# Binder substitutions against a *Wolbachia* ankyrin repeat protein

The target is an ankyrin repeat protein from an unclassified *Wolbachia*; the sequence shown may be one domain of it.

Target: MSLTLKQWKEILDTINSNGGDILEAIKEELKKQDQDTYQEWERKDFDINHPFDVQLTMYNKKLALLHIAAYNGHLDIVKYLVDDKKADVNQEDS

Starting minibinder, 87 residues: DDDVEELINYLYSLAVKLIVAIVRAGGNLASVFSDPRFISDYRTLKREVRRLRKEHPAVANDPLFRFAERTVDRLAYEFRLVAAAQQ

Predicted complex (target, then binder):
């Protein structure tokens, strides 16, 4: 149903290998891995602050791309999201 | 416990905020570590991570808490490197 943090790591690891448009690459890889999650994000016009439902070890958590990228150590994607896409640094919930 | 979960969420968000500040500095860690707002946030994160681990040891199994805890340790190490380089 929802993606795990490890599955999100696999998606983001793929993005770093080739450069290009990072956001479009994330969309394409998400569509391959979890079409339902992709369609929900698409319905929200790919809101950069969209809270994805992420499966953790003991519970699910709503995390935006910024928080997912930070957790997985993708600091280049963190910088891109903040500087180029203006992701909300202070989003605490969902 | 909802209070523990809310605190973990806060600490995780605070850890991400600190990481963002470092990333935006582009390697100029001395300027970040001189910023009193950054230092205040770091001290808050460190204090609350240590308190929560002591009071609710099961948080050690939560991946968001573990990330916050590792961020505290990583930043402490980075601070020592910056301080040494300035001498």
């Amino acid at each position: 149903m929802s993606l795990t943090l490890k599955q999100w790591k696999e998606i983001l690891d793929t993005i770093n290998s080739n450069g290009g448009d990072i956001l479009e690459a994330i969309k394409e890889e998400l569509k391959k891995q979890d079409q339902d999650t992709y369609q929900e994000w698409e319905r929200k016009d790919f809101d950069i602050n969209h809270p994805f439902d992420v499966q953790l070890t003991m519970y699910n958590k709503k995390l935006a791309l910024l928080h997912i990228a930070a957790y997985n150590g993708h600091l280049d994607i963190v910088k891109y999201l903040v500087d180029d896409k203006k992701a909300d640094v202070n989003q605490e919930d969902s | 416990d909802d209070d523990v979960e809310e605190l973990i969420n806060y600490l995780y968000s605070l850890a991400v905020k600190l990481i963002v500040a470092i990333v935006r500095a582009g390697g100029n860690l001395a300027s970040v570590f001189s910023d009193p707002r950054f230092i205040s946030d770091y001290r808050t994160l460190k204090r609350e991570v240590r308190r929560l681990r002591k009071e609710h040891p099961a948080v050690a199994n939560d991946p968001l808490f573990r990330f916050a805890e590792r961020t505290v340790d990583r930043l402490a190490y980075e601070f020592r490197l910056v301080a040494a380089a300035q001498q």

All structures and outcomes here are computed, so "stronger" and "weaker" reflect predictions about the interface, not measured affinities.

## L64Y

As a result of L64Y, predicted affinity decreased by a large margin. Leu64 sits on the binder's fifth helix, where it packed against the target's Leu56, Lys61 and Tyr71. Tyr64 kept the first two, picked up Tyr59 and Leu63, and lost Tyr71. The contact count therefore doesn't explain the drop; one possibility is that a larger side chain with a polar hydroxyl suits this spot less well than compact, greasy leucine. The starting design remained the running best.

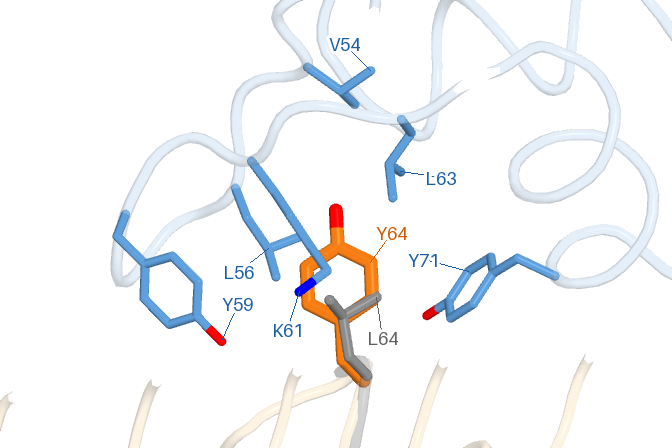
L64Y in close-up, with the old side chain in gray, the new one in orange and target residues, including Leu56, Lys61 and Tyr71, in blue. These views use one predicted model apiece and draw its polar contacts as dashes; the text goes by what most predictions agree on, which may be fewer bonds.

## R24K + F67M

Swapping in R24K + F67M was predicted to leave a much weaker binder of the target. On the binder's first helix, Arg24 lay against Val82 and formed a salt bridge with Asp83; Lys24 kept the Val82 contact but not the salt bridge. On the fifth helix, Met67 still touched Ala70 and Tyr71, as Phe67 had, but without an aromatic ring. Either change could have contributed, and this variant can't separate them. It was not carried forward.

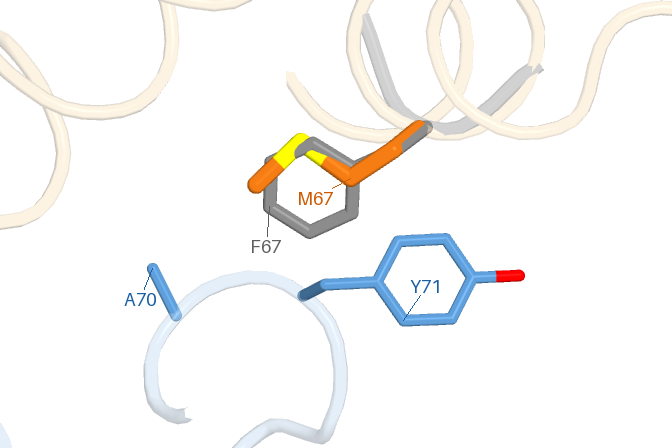
The F67M substitution, shown with target residues Ala70 and Tyr71.

## V20W + F67Y

Following V20W + F67Y, the binder was predicted to bind the target far more weakly. Val20, on the first helix, had packed on Leu66, Val82 and Val89, while Phe67 covered Ala70 and Tyr71. The model gave no dependable placement for either new side chain, so the new contacts are unknown. Tryptophan is much larger than valine and may simply not fit, but the simultaneous change at 67 leaves that open. The starting design stayed in place.

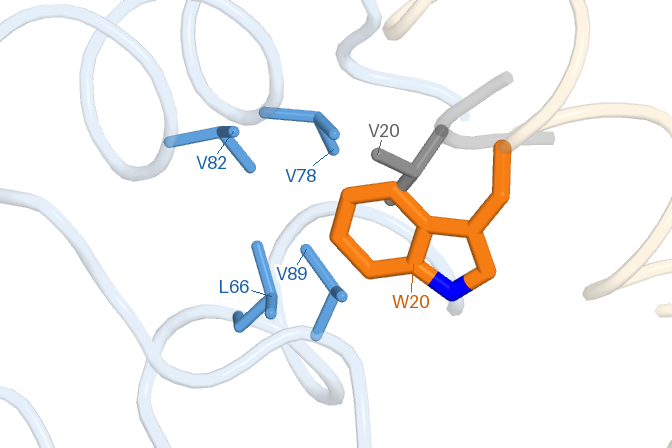
The V20W substitution, shown with target residues Leu66, Val78, Val82 and Val89.

## K17V + I19N

Relative to the running best, K17V + I19N probably bound much worse. Both positions are on the first helix. Lys17 had rested against the target's Val89, and Ile19 only grazed Leu75. Neither replacement could be placed reliably. I19N puts a polar side chain where a greasy one had been, which may have hurt, but the two effects can't be split. This variant was dropped as well.

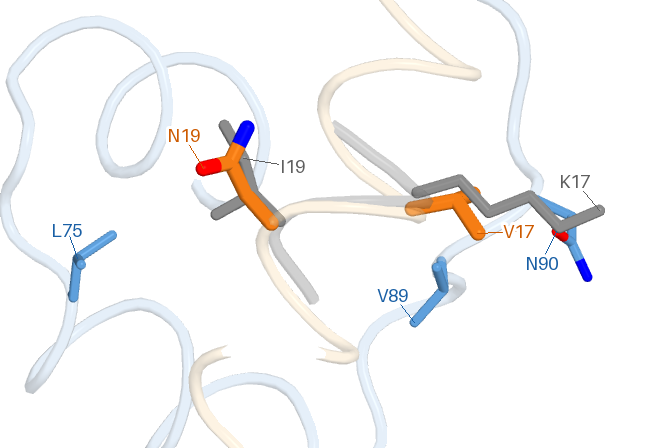
K17V and I19N, shown with target residues Leu75, Val89 and Asn90.

## Y12F

Flagging Y12F: probably tighter than the running best. Tyr12, on the first helix, had packed on Leu63, His67 and Tyr71 and made a hydrogen bond to the backbone of His67. Phe12 gave up that bond and kept all three packing contacts. The likely reason is that burying a hydroxyl carries a cost in lost contact with water, and here the bond may not have repaid it. Nearby, Ser13 gained contact with Gln91, while Val16 lost Leu66 and Leu64 lost Lys61. Y12F became the new running best.

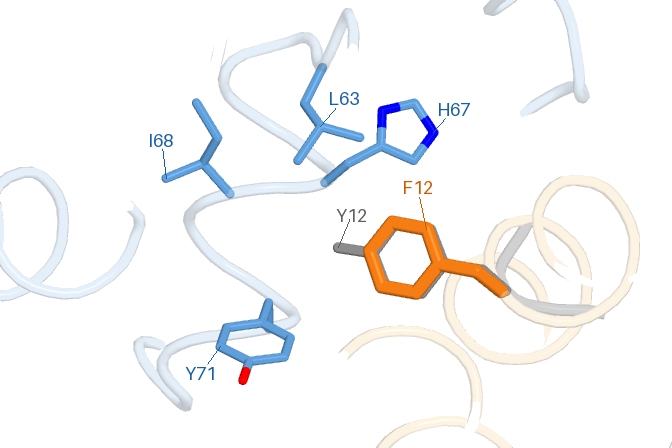
The Y12F substitution, shown with target residues Leu63, His67, Ile68 and Tyr71.

## F12G

Adding F12G to the binder was predicted to make binding weaker. Phe12's packing on Leu63, His67 and Tyr71 shrank to a marginal touch on Tyr71, since glycine has no side chain to fill the space. Val16 picked up Leu66 and Tyr71, and Leu64 regained Lys61, but contacts from Ser13, Val23 and Pro63 were lost. The gains apparently didn't make up for the missing ring. Phe12 was kept.

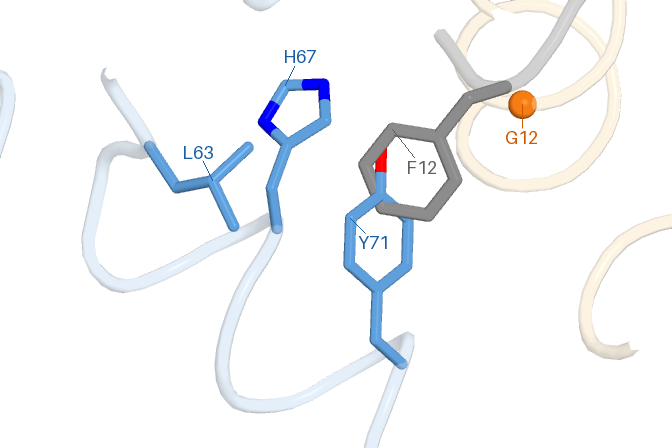
The F12G substitution, shown with target residues Leu63, His67 and Tyr71.

## S13N + P63E

As a result of S13N + P63E, predicted affinity increased. Pro63, at the start of the fifth helix, had packed on Leu56 and Tyr71. Glu63 kept both, added Leu5 and Thr57, and made hydrogen bonds to Thr57, including one to its backbone. On the first helix, Ser13 had packed on Gln91, whereas Asn13 made only marginal contact with His67 and Gln91. Leu64 also exchanged Tyr71 for Lys61. The new bonds make Glu63 the more plausible source of the gain, though no variant tested the two apart. Both substitutions were carried forward in the new running best.

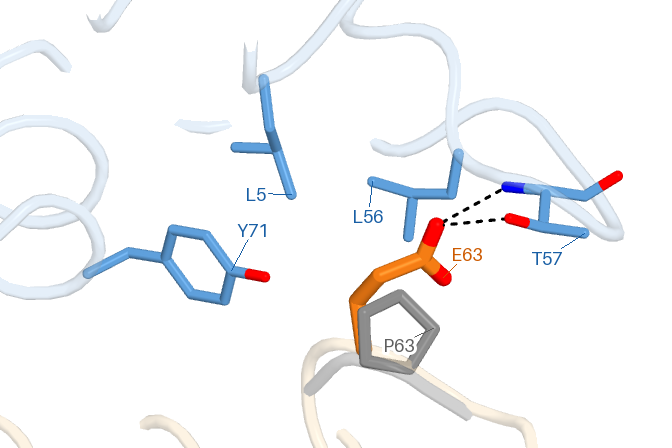
The P63E substitution, shown with target residues Leu5, Leu56, Thr57 and Tyr71.

## F67M

Swapping in F67M alone was predicted to leave a much weaker binder of the target. Phe67 had packed on Ala70 and Tyr71; no trustworthy position emerged for Met67. Methionine is greasy but flexible and not aromatic, so it may be a poor substitute for a flat ring beside Tyr71. With nothing else changed, the predicted loss here belongs to position 67. Phe67 stayed.

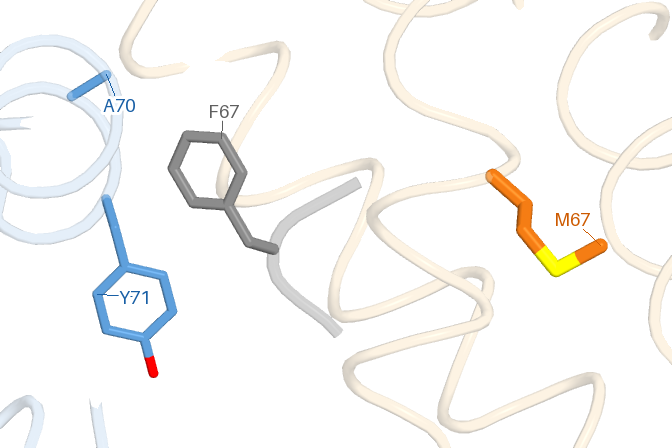
The F67M substitution, laid onto the earlier design's pose, with target residues Ala70 and Tyr71.

## R24E

Following R24E, the binder was predicted to bind the target about as strongly as before. Arg24's salt bridge with Asp83 was replaced by a negative charge close to another negative charge, while packing on Val82 survived. That should be unfavorable on paper, so the salt bridge may contribute little in this model. The contacts don't explain the even result any further. Arg24 was retained.

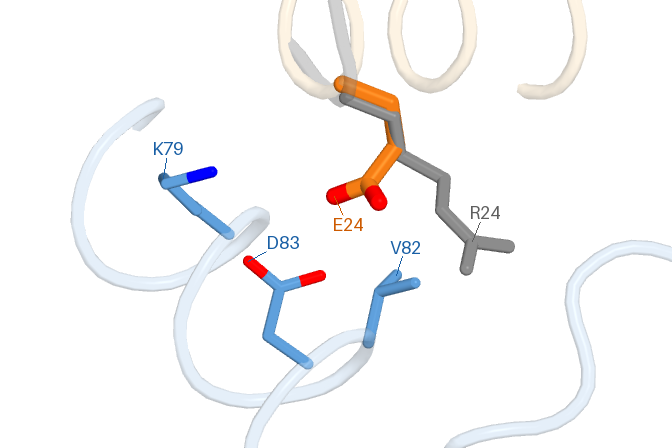
The R24E substitution, shown with target residues Lys79, Val82 and Asp83.

## R24M

Relative to the running best, R24M probably bound about the same. Met24 lost the salt bridge but packed on Lys79, Val82 and Asp83, where Arg24 had packed on Val82 alone. Broader packing may have offset the lost charge pairing. The running best was unchanged.

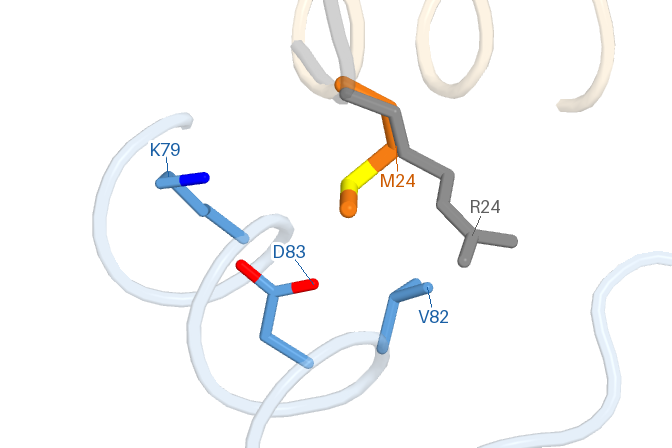
The R24M substitution, shown with target residues Lys79, Val82 and Asp83.

## V16T + F67M

Flagging V16T + F67M: probably much looser than the running best. On the first helix, Val16 had packed on His67 and Ala70; Thr16, which is more polar, kept only His67. Met67 held on to Ala70 and Tyr71, and Phe12 gained Asp93. F67M had already been predicted to cost a great deal by itself, so V16T's share is unclear. Neither substitution was kept.

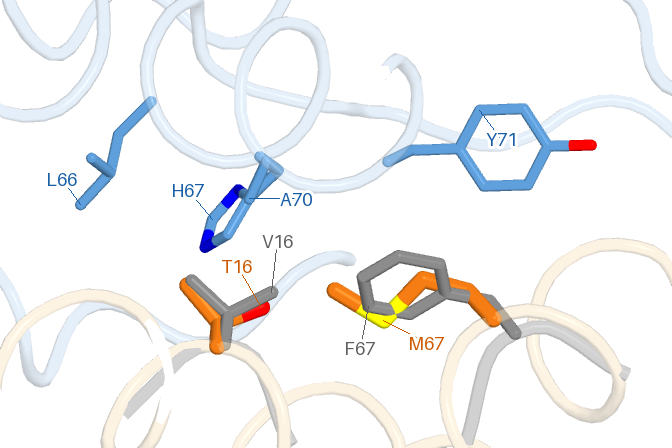
V16T and F67M, shown with target residues Leu66, His67, Ala70 and Tyr71.

## F67M + R70Q

Adding F67M + R70Q to the binder was predicted to make binding weaker, by a clear margin. Met67 again reached Ala70 and Tyr71. Arg70, one helical turn along, had only skimmed Tyr71, and Gln70 had no lasting contact with the target. Lys17 also lost Val89. The missing aromatic ring at 67 is the likeliest cause, given what F67M did alone. The running best stood.

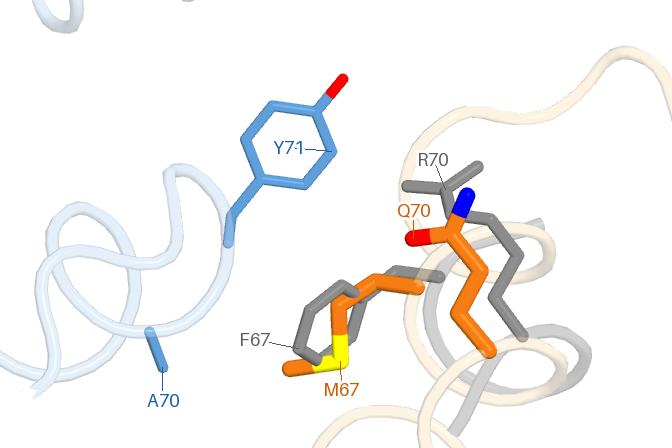
F67M and R70Q, shown with target residues Ala70 and Tyr71.

## E5M

As a result of E5M, predicted affinity held about level. Glu5, near the start of the first helix, had no stable partner on the target; Met5 packed on Tyr59. One extra contact at this site apparently added little. Glu5 was kept.

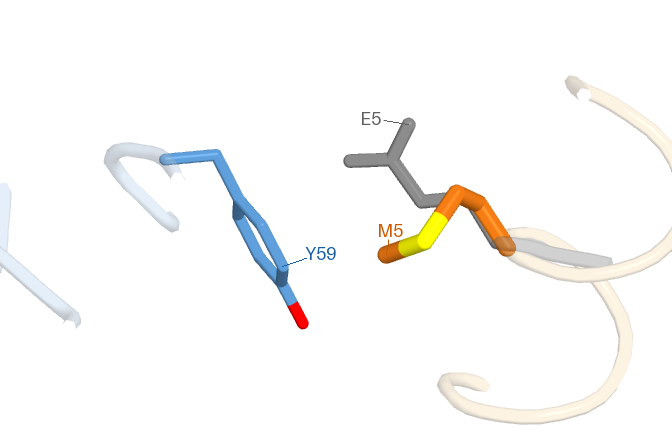
The E5M substitution, shown with target residue Tyr59.

## L64F + F67P

Swapping in L64F + F67P was predicted to leave a much weaker binder of the target. Phe64 kept Leu56 and Lys61 and added Leu63, but Pro67 touched only Tyr71, losing Ala70. Lys17's contact with Val89 and Asp62's with Tyr59 also disappeared. Proline tends to disrupt a helix, which could account for much of the damage, though L64F wasn't tested alone. Neither substitution was carried forward.

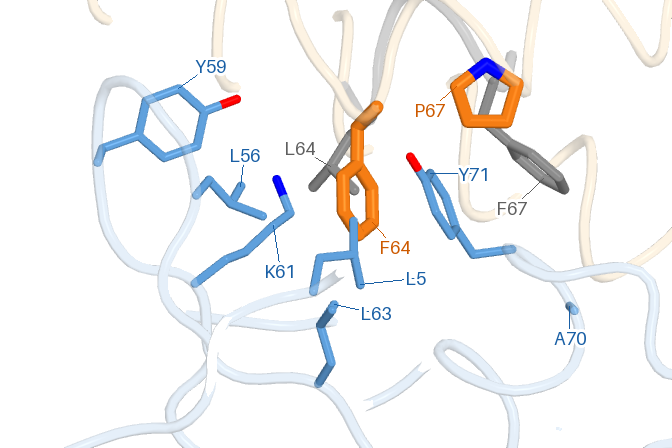
L64F and F67P, shown with target residues including Leu56, Lys61, Leu63, Ala70 and Tyr71.

## K17L + V20Y

Following K17L + V20Y, the binder was predicted to bind the target far more weakly. Leu17 still packed on Val89. Tyr20 kept Val82 and Val89 and gained a hydrogen bond to Asp83, but lost Leu66. The whole pose shifted, costing Val23 its contact with Val78 and Arg24 both Val82 and the Asp83 salt bridge. Tyrosine's bulk in valine's place may have forced the shift, though the paired change prevents certainty. The running best was kept.

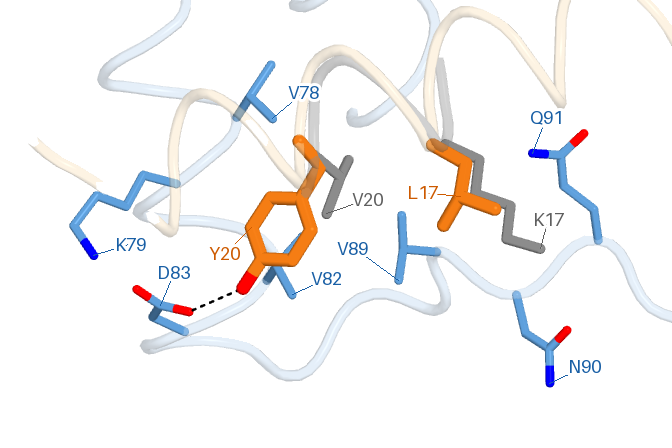
V20Y and K17L, shown with target residues including Val78, Val82, Asp83 and Val89.

## A21D + R74N

Relative to the running best, A21D + R74N probably bound about the same. Ala21 on the first helix and Arg74 on the fifth had no stable contact with the target, and neither did their replacements. With no contact to gain or lose, little change is unsurprising. The pair was not adopted.

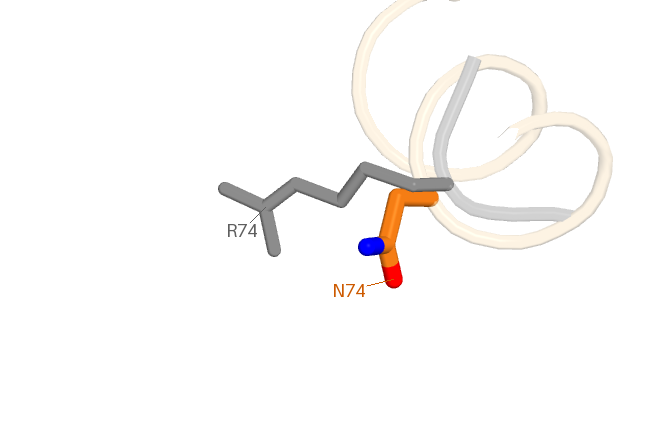
The R74N substitution, with no target residue close enough to be drawn.

## Q86A

Flagging Q86A: probably indistinguishable from the running best. Gln86 lies near the far end of the fifth helix, and neither it nor Ala86 held any contact with the target. Gln86 stayed.

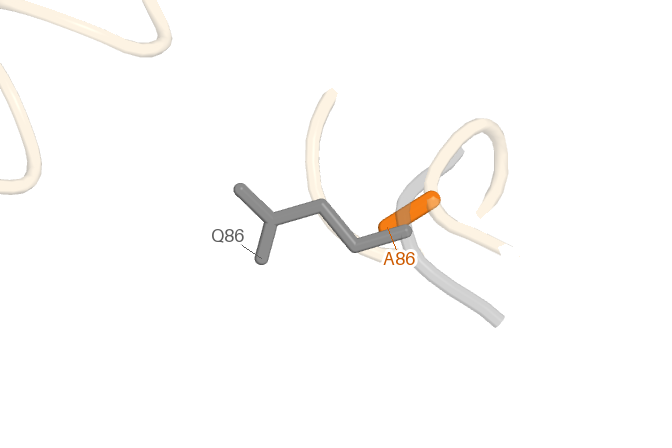
The Q86A substitution, with no target residue close enough to be drawn.

## R70Q

Adding R70Q to the binder was predicted to make binding no different. Arg70's faint touch on Tyr71 disappeared with glutamine, at no evident cost, so that touch probably mattered little. Arg70 was kept.

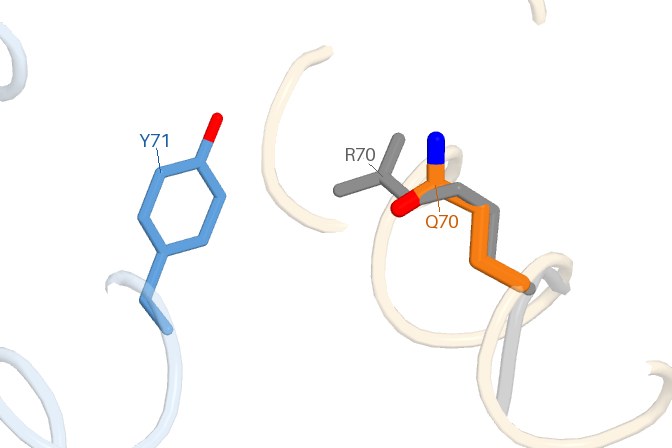
The R70Q substitution, shown with target residue Tyr71.

## The overall best design

The best design overall was the starting binder plus Y12F, S13N and P63E, predicted to bind far more strongly than the start.

Final binder: DDDVEELINYLFNLAVKLIVAIVRAGGNLASVFSDPRFISDYRTLKREVRRLRKEHPAVANDELFRFAERTVDRLAYEFRLVAAAQQ

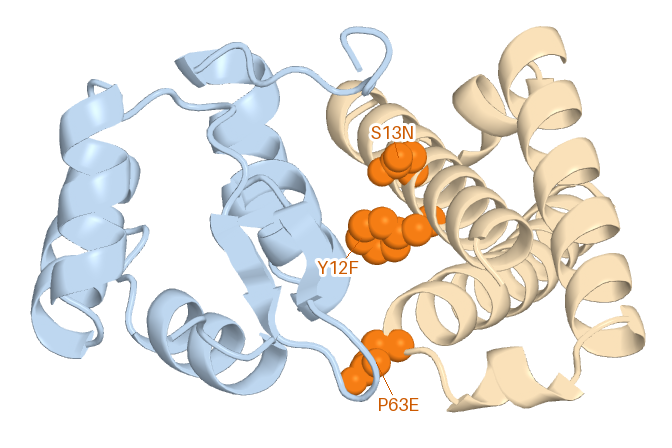
The whole final complex, with the target in pale blue, the binder in pale orange and the side chains that differ from the start as orange spheres.

## What this target wants from a binder

The predictions favor a greasy, well-fitted face on the first and fifth helices. Position 12 should be phenylalanine: it was predicted to beat both tyrosine and glycine against His67 and Tyr71. Position 67 should also be phenylalanine, packed on Ala70 and Tyr71; methionine was costly alone and in every combination, while tyrosine and proline appeared only in losing pairs.

At 64, leucine is favored over tyrosine; phenylalanine remains unresolved. At 20, valine looks safest beside Leu66, Val82 and Val89, since tryptophan and tyrosine each came with large predicted losses, though always alongside another change. Glutamate at 63, bonded to Thr57, is the likely polar anchor, with the caveat that it arrived together with S13N.

Position 24 tolerated glutamate and methionine, so the salt bridge to Asp83 seems optional. Changes at 5, 70 and 86, and the pair at 21 and 74, made little predicted difference. Val16 and Lys17 were altered only in pairs, so their own needs are unsettled. Above all, the predictions advise against trading away the ring at 12 or 67, or forcing bulk in at 20.